User: What surface of the target, a methylamine utilization protein from Rhodospirillales, does this nanobody cover?
Target: MRKAIALLTMGLITVGSTVWACSIVVEQRNRSFLQKEISIKIGDKVIFVNSDDYGHNVYSETDGSSFDIGLQEPGERLSVVFDTPGTVEVKCRIHPRMQLTVEVVE
Starting nanobody: QVQLVESGGGLVQAGGSLRLSCTASGRTSSVKDYAWFRQAPGKEREFLATVLVKNDRPYYMDSVKGRFTISRDKGKNTVYLQMDSLKPEDTAVYYCTARDKEEPGSSYWGQGTQVTVSS

This is the structural model for those sequences.
């Protein structure tokens, strides 16, 4: 399996009770998530980038981690925060063979 | 925060047409897109079509492309699914859904409307 290099950005800012989390970019191109598998920490944000010239979508129906960002137009960047530990299966409703596994660790 | 009510389901002969309606209420200004799903008995929910609020651009799954049309009436906060050339295989409960603009995206679902296609 080819592992994609995720760009990890981390910062700590304490304003009252605010804590910063890291952001990771996942590109969608050629009807694929560029990464097949990523590992992130609880509270990390994944930024999904549609690099195709047609629509995409990002959703999950994994119990406890369900979400659906809706229709994602070409060039659109949409974010999801993963705050429940476990393995989350991420898919596209428009292109059913697109799959990404997100492992959310403590 | 968004309520969705489907209507227009019923019994129709194969080859016929039916128009489903979905009236949205509540914080509808926060909706990014509307979509239609269906679920036949003993089957998983099936995504059919979606339409973006900002530009009314539709997307269709291949299984319904050319037969189903999604559209909106902005003045009535209503989403339609026009279904033509209906087949017995289209028999299902049809659900209207909405995705919120907020992060992480929230999904809202209607109660569903039954469509039955007889031969």
């Amino acid at each position: 399996m080819r592992k994609a290099i995720a760009l990890l950005t981390m910062g700590l800012i304490t304003v009252g009770s605010t804590v910063w989390a890291c952001s990771i970019v996942v590109e969608q191109r050629n009807r694929s998530f560029l990464q097949k598998e990523i590992s992130i920490k609880i509270g990390d944000k994944v930024i999904f980038v549609n690099s195709d010239d047609y629509g995409h979508n990002v959703y999950s129906e994994t119990d406890g981690s369900s979400f659906d960002i809706g229709l994602q137009e070409p060039g659109e960047r949409l974010s999801v925060v993963f705050d429940t530990p476990g393995t989350v299966e991420v898919k596209c409703r428009i292109h059913p063979r697109m799959q990404l596994t997100v492992e959310v660790v403590e | 925060q968004v309520q969705l009510v489907e209507s227009g389901g019923g019994l129709v002969q194969a080859g016929g047409s039916l128009r489903l309606s979905c009236t949205a209420s509540g914080r509808t200004s926060s909706v990014k897109d509307y979509a239609w799903f269906r679920q036949a008995p003993g089957k998983e929910r099936e995504f059919l079509a979606t339409v973006l609020v900002k530009n009314d651009r539709p997307y269709y799954m291949d299984s319904v492309k050319g037969r189903f049309t999604i559209s909106r009436d902005k003045g009535k906060n209503t989403v339609y699914l026009q279904m033509d050339s209906l087949k017995p295989e289209d028999t299902a409960v049809y659900y209207c859904t909405a995705r919120d603009k907020e992060e992480p995206g929230s999904s809202y679902w209607g109660q569903g409307t039954q469509v039955t296609v007889s031969s």

Advisor: It covers mostly loops: the target's stretch around D68 to E73, with L71 in the middle, and a neighboring patch at R93 and I94. Numbering is sequential along each chain, with no antibody scheme. Every structure and binding outcome here is predicted by computation, and none is measured.

User: The binder's K32, in CDR1, hydrogen-bonds to the backbone of the target's L71 and forms a salt bridge with E76. Is binding predicted to survive K32H intact?

Advisor: No, it weakens sharply, and the model finds no reliable way to place the binder. Histidine is shorter than lysine and mostly uncharged, so it probably cannot reach the same partners.

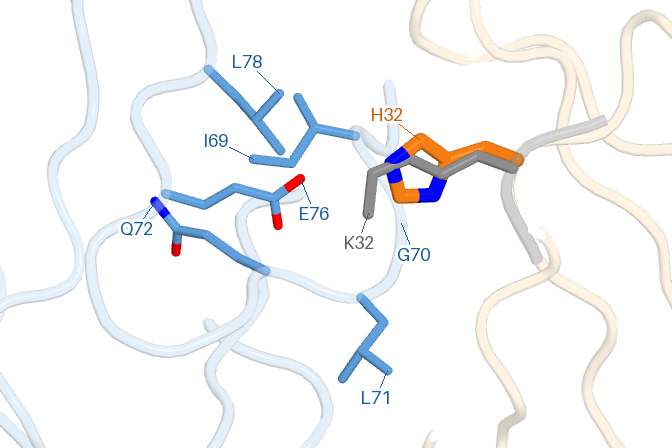
K32H near the target's L71 and E76, with the old side chain gray, the new one orange and target residues blue. The close-ups each come from a single predicted structure, whose polar contacts are dashed; the text counts only contacts that most of the models share.

User: Next door, the binder's D33 rests on the target's G70 and hydrogen-bonds to the L71 backbone. Does D33E enhance predicted binding?

Advisor: No, it greatly reduces it, leaving no dependable complex. The charge is unchanged, so the likely trouble is the extra methylene, which would make the side chain overshoot so close a backbone partner.

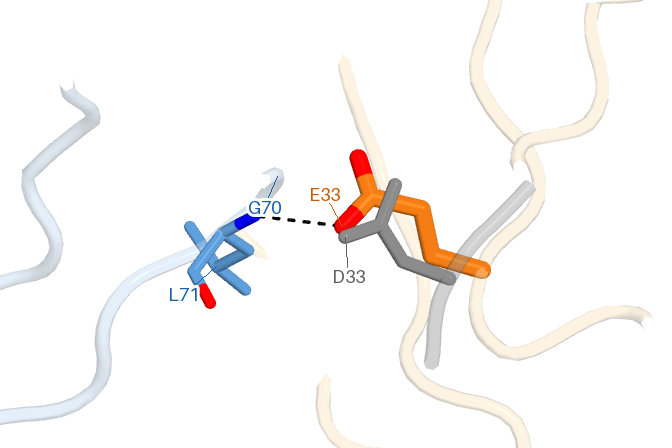
D33E beside the target's G70 and L71.

User: In CDR3, the binder's R99 lies against the target's D68 and G70. How would R99N change the modelled interaction?

Advisor: It likely wouldn't change it. Asparagine keeps the G70 contact and gives up D68, which suggests that arginine's length and charge add little here. The starting design remains the current lead.

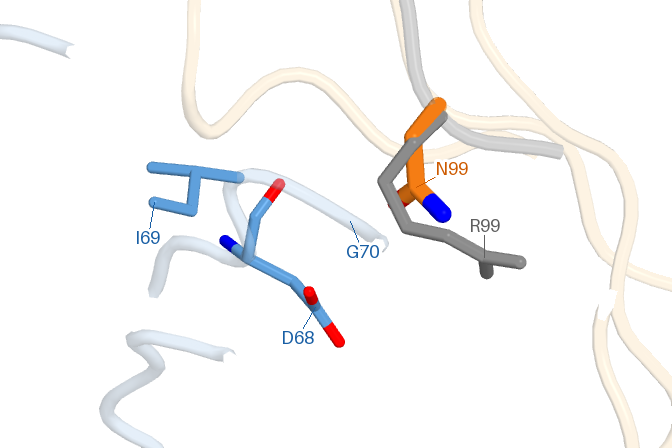
R99N with the target's D68, I69 and G70.

User: The binder's L52, in CDR2, presses on the target's L71 and E73. In your opinion, does L52S push predicted affinity up or down?

Advisor: Up, by a wide margin, and this design becomes the current lead. Serine hydrogen-bonds to E73. The binder's D33 now packs on L71, while its Y59 gains contact with Y54 and a hydrogen bond to the G55 backbone. The binder's K54 and R57 lose their salt bridges to E73, and T50 loses touch with L71. A small hydroxyl probably suits the carboxylate better than leucine does and lets the neighboring loops settle differently.

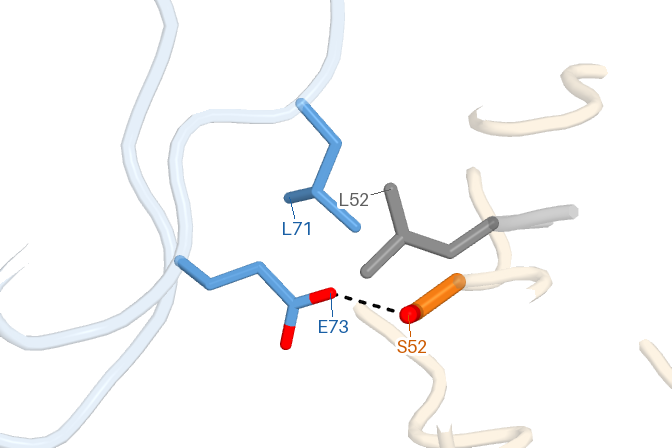
L52S next to the target's L71 and E73.

User: The binder's Y59, also in CDR2, now touches the target's Y54, G55, L71 and I94, besides bonding to the G55 backbone. Does predicted binding come through Y59W intact?

Advisor: No, it weakens. Tryptophan keeps Y54, G55 and L71 and reaches P74, and the binder's T50 returns to L71, but the I94 contact and the hydrogen bond disappear. Extra ring surface apparently cannot make up for them.

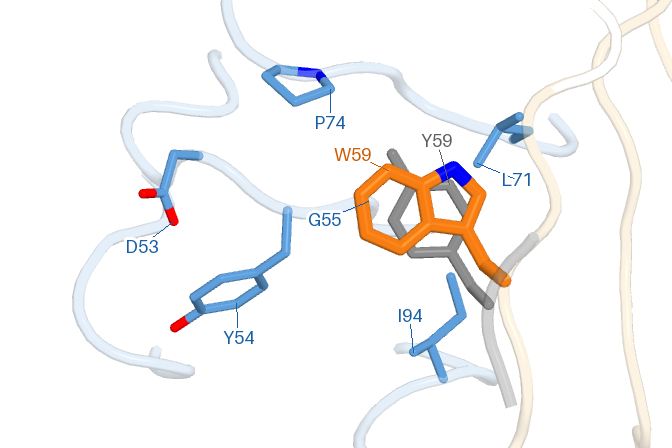
Y59W among the target's Y54, G55, L71, P74 and I94.

User: The current lead's S52 hydrogen-bonds to the target's E73. Is S52F expected to enhance binding?

Advisor: No, it reduces binding severely, and no convincing complex emerges. Phenylalanine cannot donate that bond, and its ring probably crowds L71 and E73.

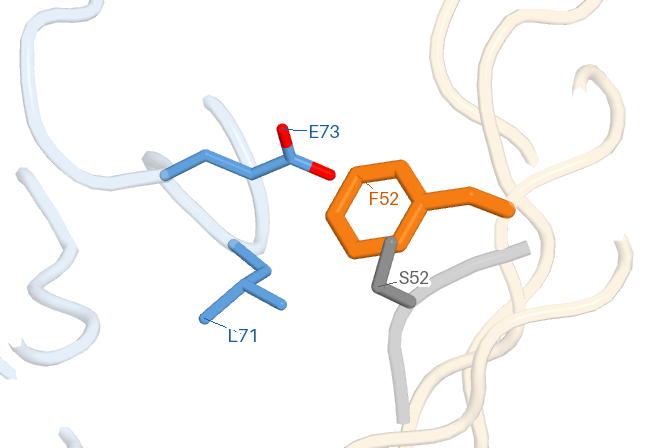
S52F beside the target's L71 and E73.

User: The binder's R57, in CDR2, now only grazes the target's D53 and P74. What would R57S do to the predicted interaction?

Advisor: Probably nothing much. Serine just brushes L71, so the position seems peripheral in this arrangement. The current lead keeps arginine.

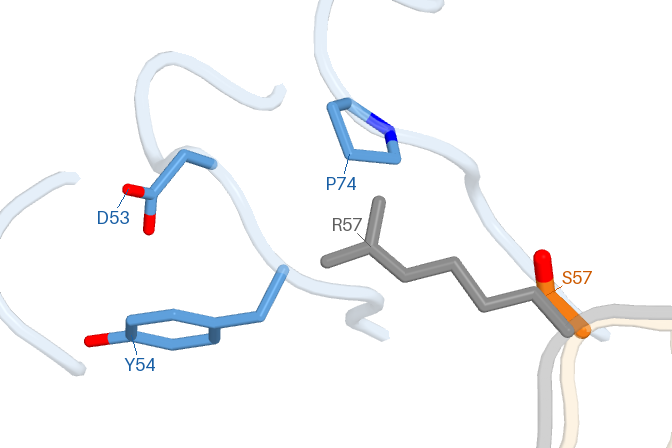
R57S near the target's D53, Y54 and P74.

User: Back at the binder's S52 and its bond to the target's E73, would S52R move predicted affinity up or down?

Advisor: Down, steeply, with no trustworthy placement of the binder. Arginine could pair with glutamate in principle, but its failure alongside phenylalanine suggests that there is too little room, whatever the charge.

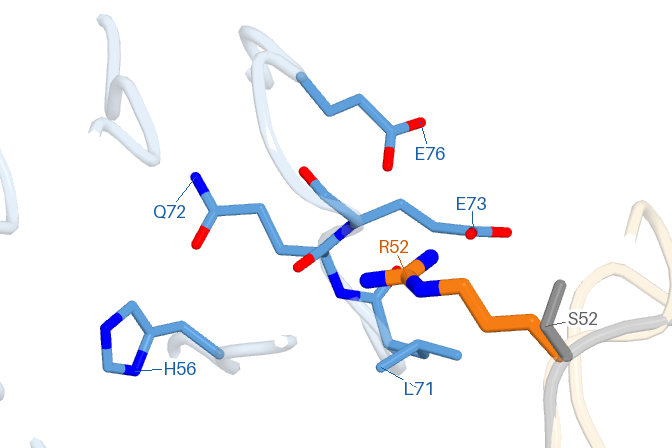
S52R laid onto the earlier design's pose, near the target's H56, L71, E73 and E76.

User: The binder's Y59 offers both a ring for packing and a hydrogen bond to the target's G55. Does modelled binding survive Y59D?

Advisor: No, it falls a long way. Aspartate still bonds to the G55 backbone and touches G55 and I94, but loses Y54 and L71. The binder's K65 also ends up near the target's R31, two positive charges together. The hydrogen bond seems insufficient without the ring.

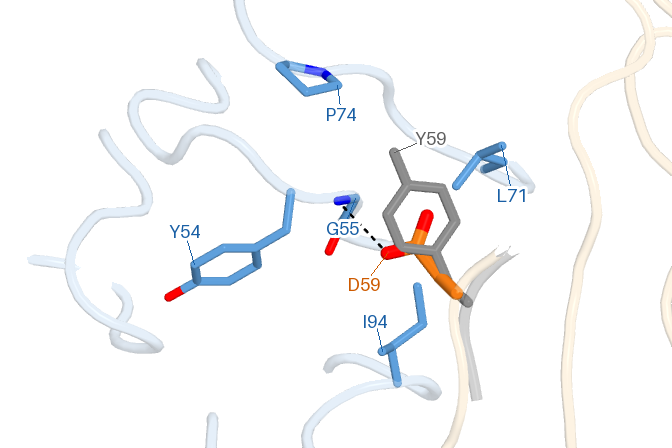
Y59D with the target's Y54, G55, L71 and I94.

User: Y59F keeps the ring that lies on the target's Y54, L71 and I94, without the hydroxyl. Does it enhance predicted binding?

Advisor: No, it reduces it drastically, and the model cannot settle on a complex. Only an oxygen is removed, which points to the bond with the G55 backbone as an important anchor.

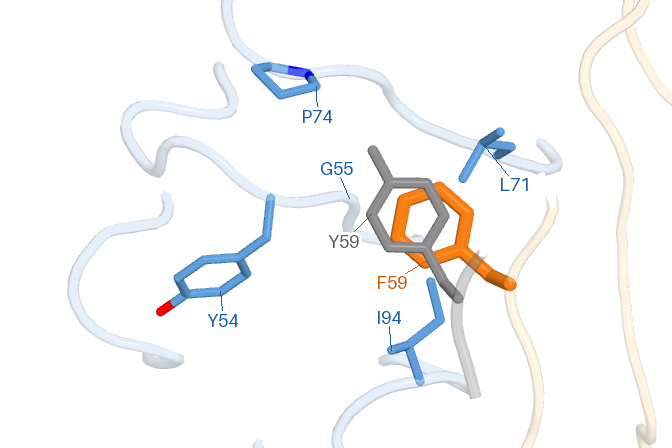
Y59F amid the target's Y54, G55, L71 and I94.

User: How would Y59G, removing the binder side chain that spans the target's G55, L71 and I94, change the computed interaction?

Advisor: It would weaken it greatly, and no credible pose remains. Glycine supplies neither the packing nor the hydroxyl, and may also loosen the binder's own backbone.

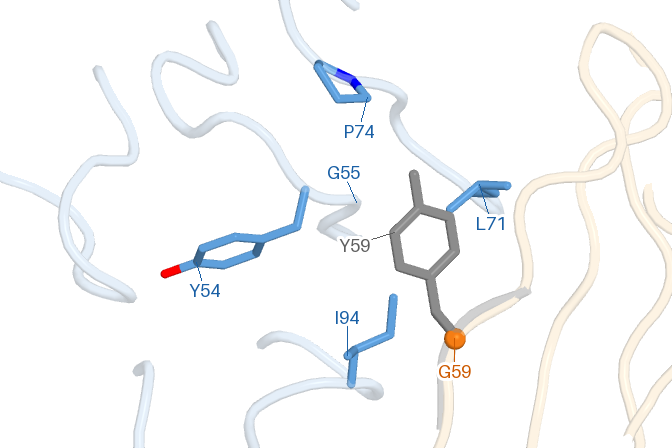
The Y59G variant laid onto the earlier design's pose, with the target's Y54, G55, L71 and I94.

User: And with a methyl group replacing that tyrosine against the target's Y54, G55, L71 and I94, does Y59A send predicted affinity up or down?

Advisor: Far down. Alanine touches only I94. Elsewhere the binder's T50 meets L71, R99 meets D68 and D62 forms a salt bridge with R31, while K32 loses a hydrogen bond to the I69 backbone. The scattered gains apparently cannot replace tyrosine, so it stays.

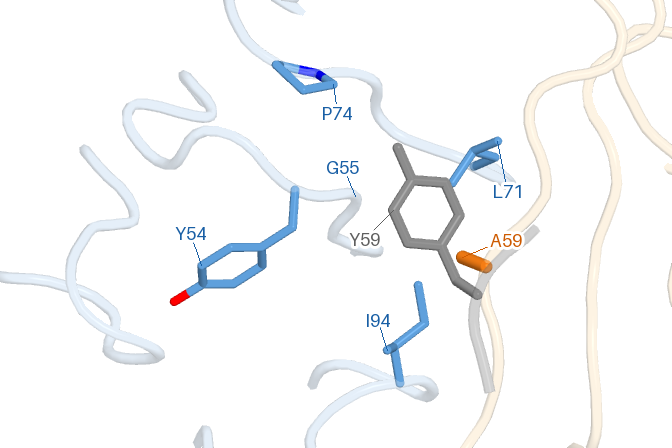
Y59A facing the target's Y54, G55, L71 and I94.

User: In the current lead, the binder's K32 bonds to the backbone at both I69 and L71 of the target. Is binding expected to withstand K32E?

Advisor: No, it weakens badly, with no reliable complex. Lysine's amine can donate hydrogen bonds to backbone carbonyls, whereas glutamate cannot and may be repelled by the nearby E76. As with histidine, the long, positively charged donor seems to be what is missing.

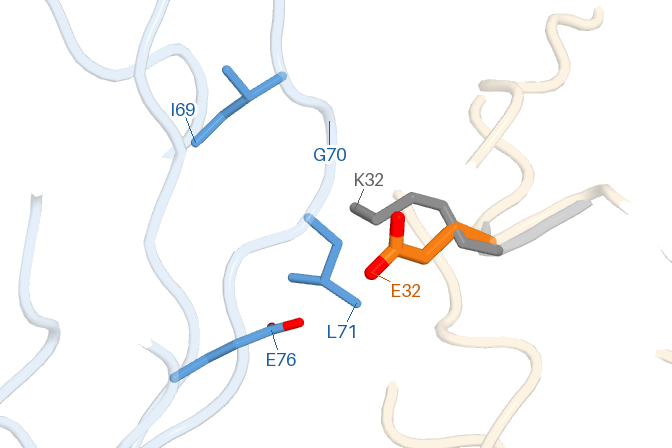
K32E laid onto the earlier design's pose, near the target's I69, G70, L71 and E76.

User: The binder's R99 touches only the target's G70 in the current lead. Does R99Y enhance predicted binding?

Advisor: Yes, it enhances binding, and this design becomes the current lead, carrying L52S and R99Y. Tyrosine lies along D68, I69 and G70 and hydrogen-bonds to D68. Glycine leaves the target's backbone exposed, and a flat ring plausibly covers it better than arginine or asparagine does.

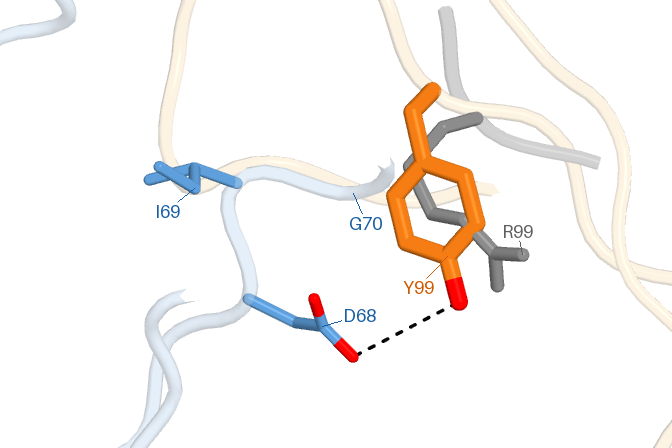
R99Y along the target's D68, I69 and G70.

User: The binder's G105, in CDR3, shares a backbone-to-backbone hydrogen bond with the target's D68. How would G105Y alter the predicted interaction?

Advisor: Its strength likely wouldn't change. The tyrosine packs on I69 and L78 and bonds to the S79 backbone, in place of the D68 bond. The binder's N55 and R57 also gain hydrogen bonds, to E73 and the D53 backbone respectively. The contacts alone don't explain why this brings no gain, and glycine stays.

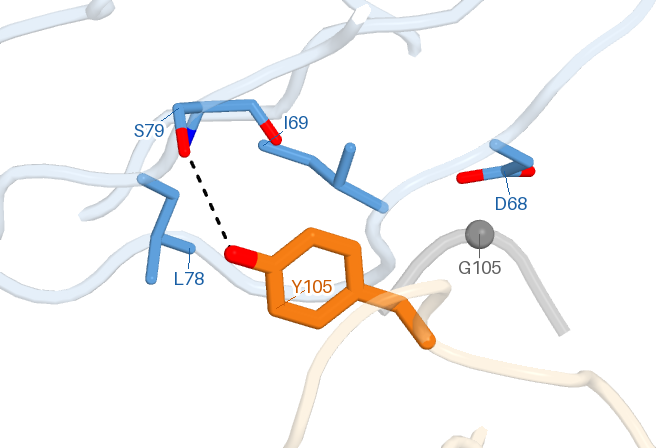
G105Y with the target's D68, I69, L78 and S79, the old binder laid onto the new pose.

User: The binder's D56, in CDR2, has no consistent contact with the target. What is your view of D56G: predicted affinity up or down?

Advisor: Neither direction, it seems, so aspartate stays. Glycine makes no lasting contact either. The binder's N55 gains a hydrogen bond to E73 and Y99 loses its bond to D68, changes that may be minor or may cancel.

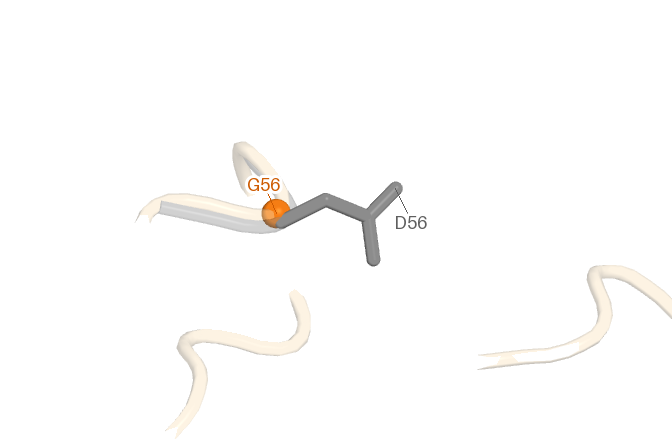
D56G, with no target residue close enough to be drawn.

User: The binder's D33 packs on the target's G70 and L71 and bonds to the L71 backbone. Does predicted binding survive D33N intact?

Advisor: Yes, intact, though no better, so the current lead stands. Asparagine keeps the bond and the L71 packing. The binder's K32 takes up the G70 contact, and R57 touches Y54 and bonds to the D53 backbone. Set beside glutamate's failure in the starting design, this suggests that length matters more than charge here.

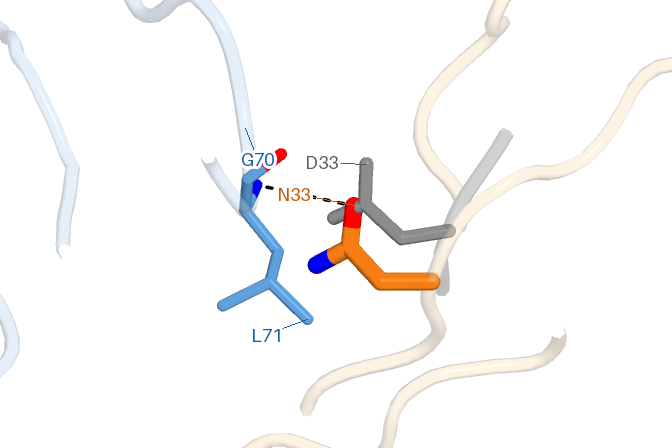
D33N against the target's G70 and L71.

User: Which design comes out best overall?

Advisor: The one with L52S and R99Y, which is predicted to bind far better than the start, with a confidently modelled interface.
Its sequence: QVQLVESGGGLVQAGGSLRLSCTASGRTSSVKDYAWFRQAPGKEREFLATVSVKNDRPYYMDSVKGRFTISRDKGKNTVYLQMDSLKPEDTAVYYCTAYDKEEPGSSYWGQGTQVTVSS

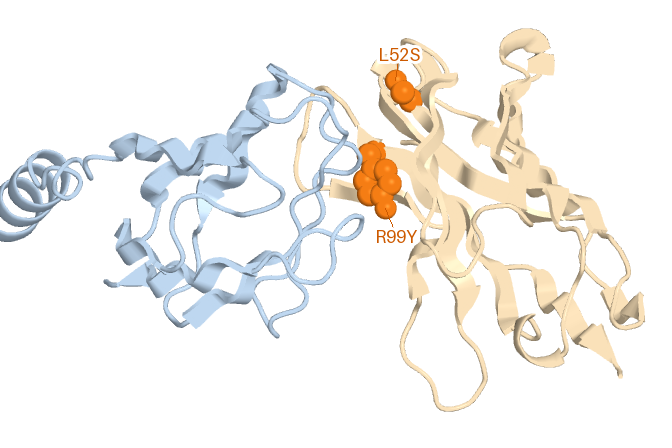
The whole final complex, with the target pale blue, the binder pale orange and the side chains that differ from the start as orange spheres.

User: What does this target want from a binder?

Advisor: The predictions favor hydrogen bonds to the target's exposed loop backbone, with close packing around L71. On the binder, that means lysine at 32 for the I69 and L71 backbone, and a short polar residue at 33, aspartate or asparagine. Position 52 does best with a small serine facing E73. Position 59 needs tyrosine, apparently for both its ring and its hydroxyl, and another tyrosine at 99 suits the stretch from D68 to G70. The binder's F37, F47 and M61 cover the target's R93, I94 and P96, and T50 touches L71, though these positions are untested. Positions 56, 57 and 105 each tolerate the one substitution tried, without benefit.

The predictions disfavor histidine or glutamate at 32, the longer glutamate at 33, bulky side chains at 52, and every replacement tried for Y59, even phenylalanine.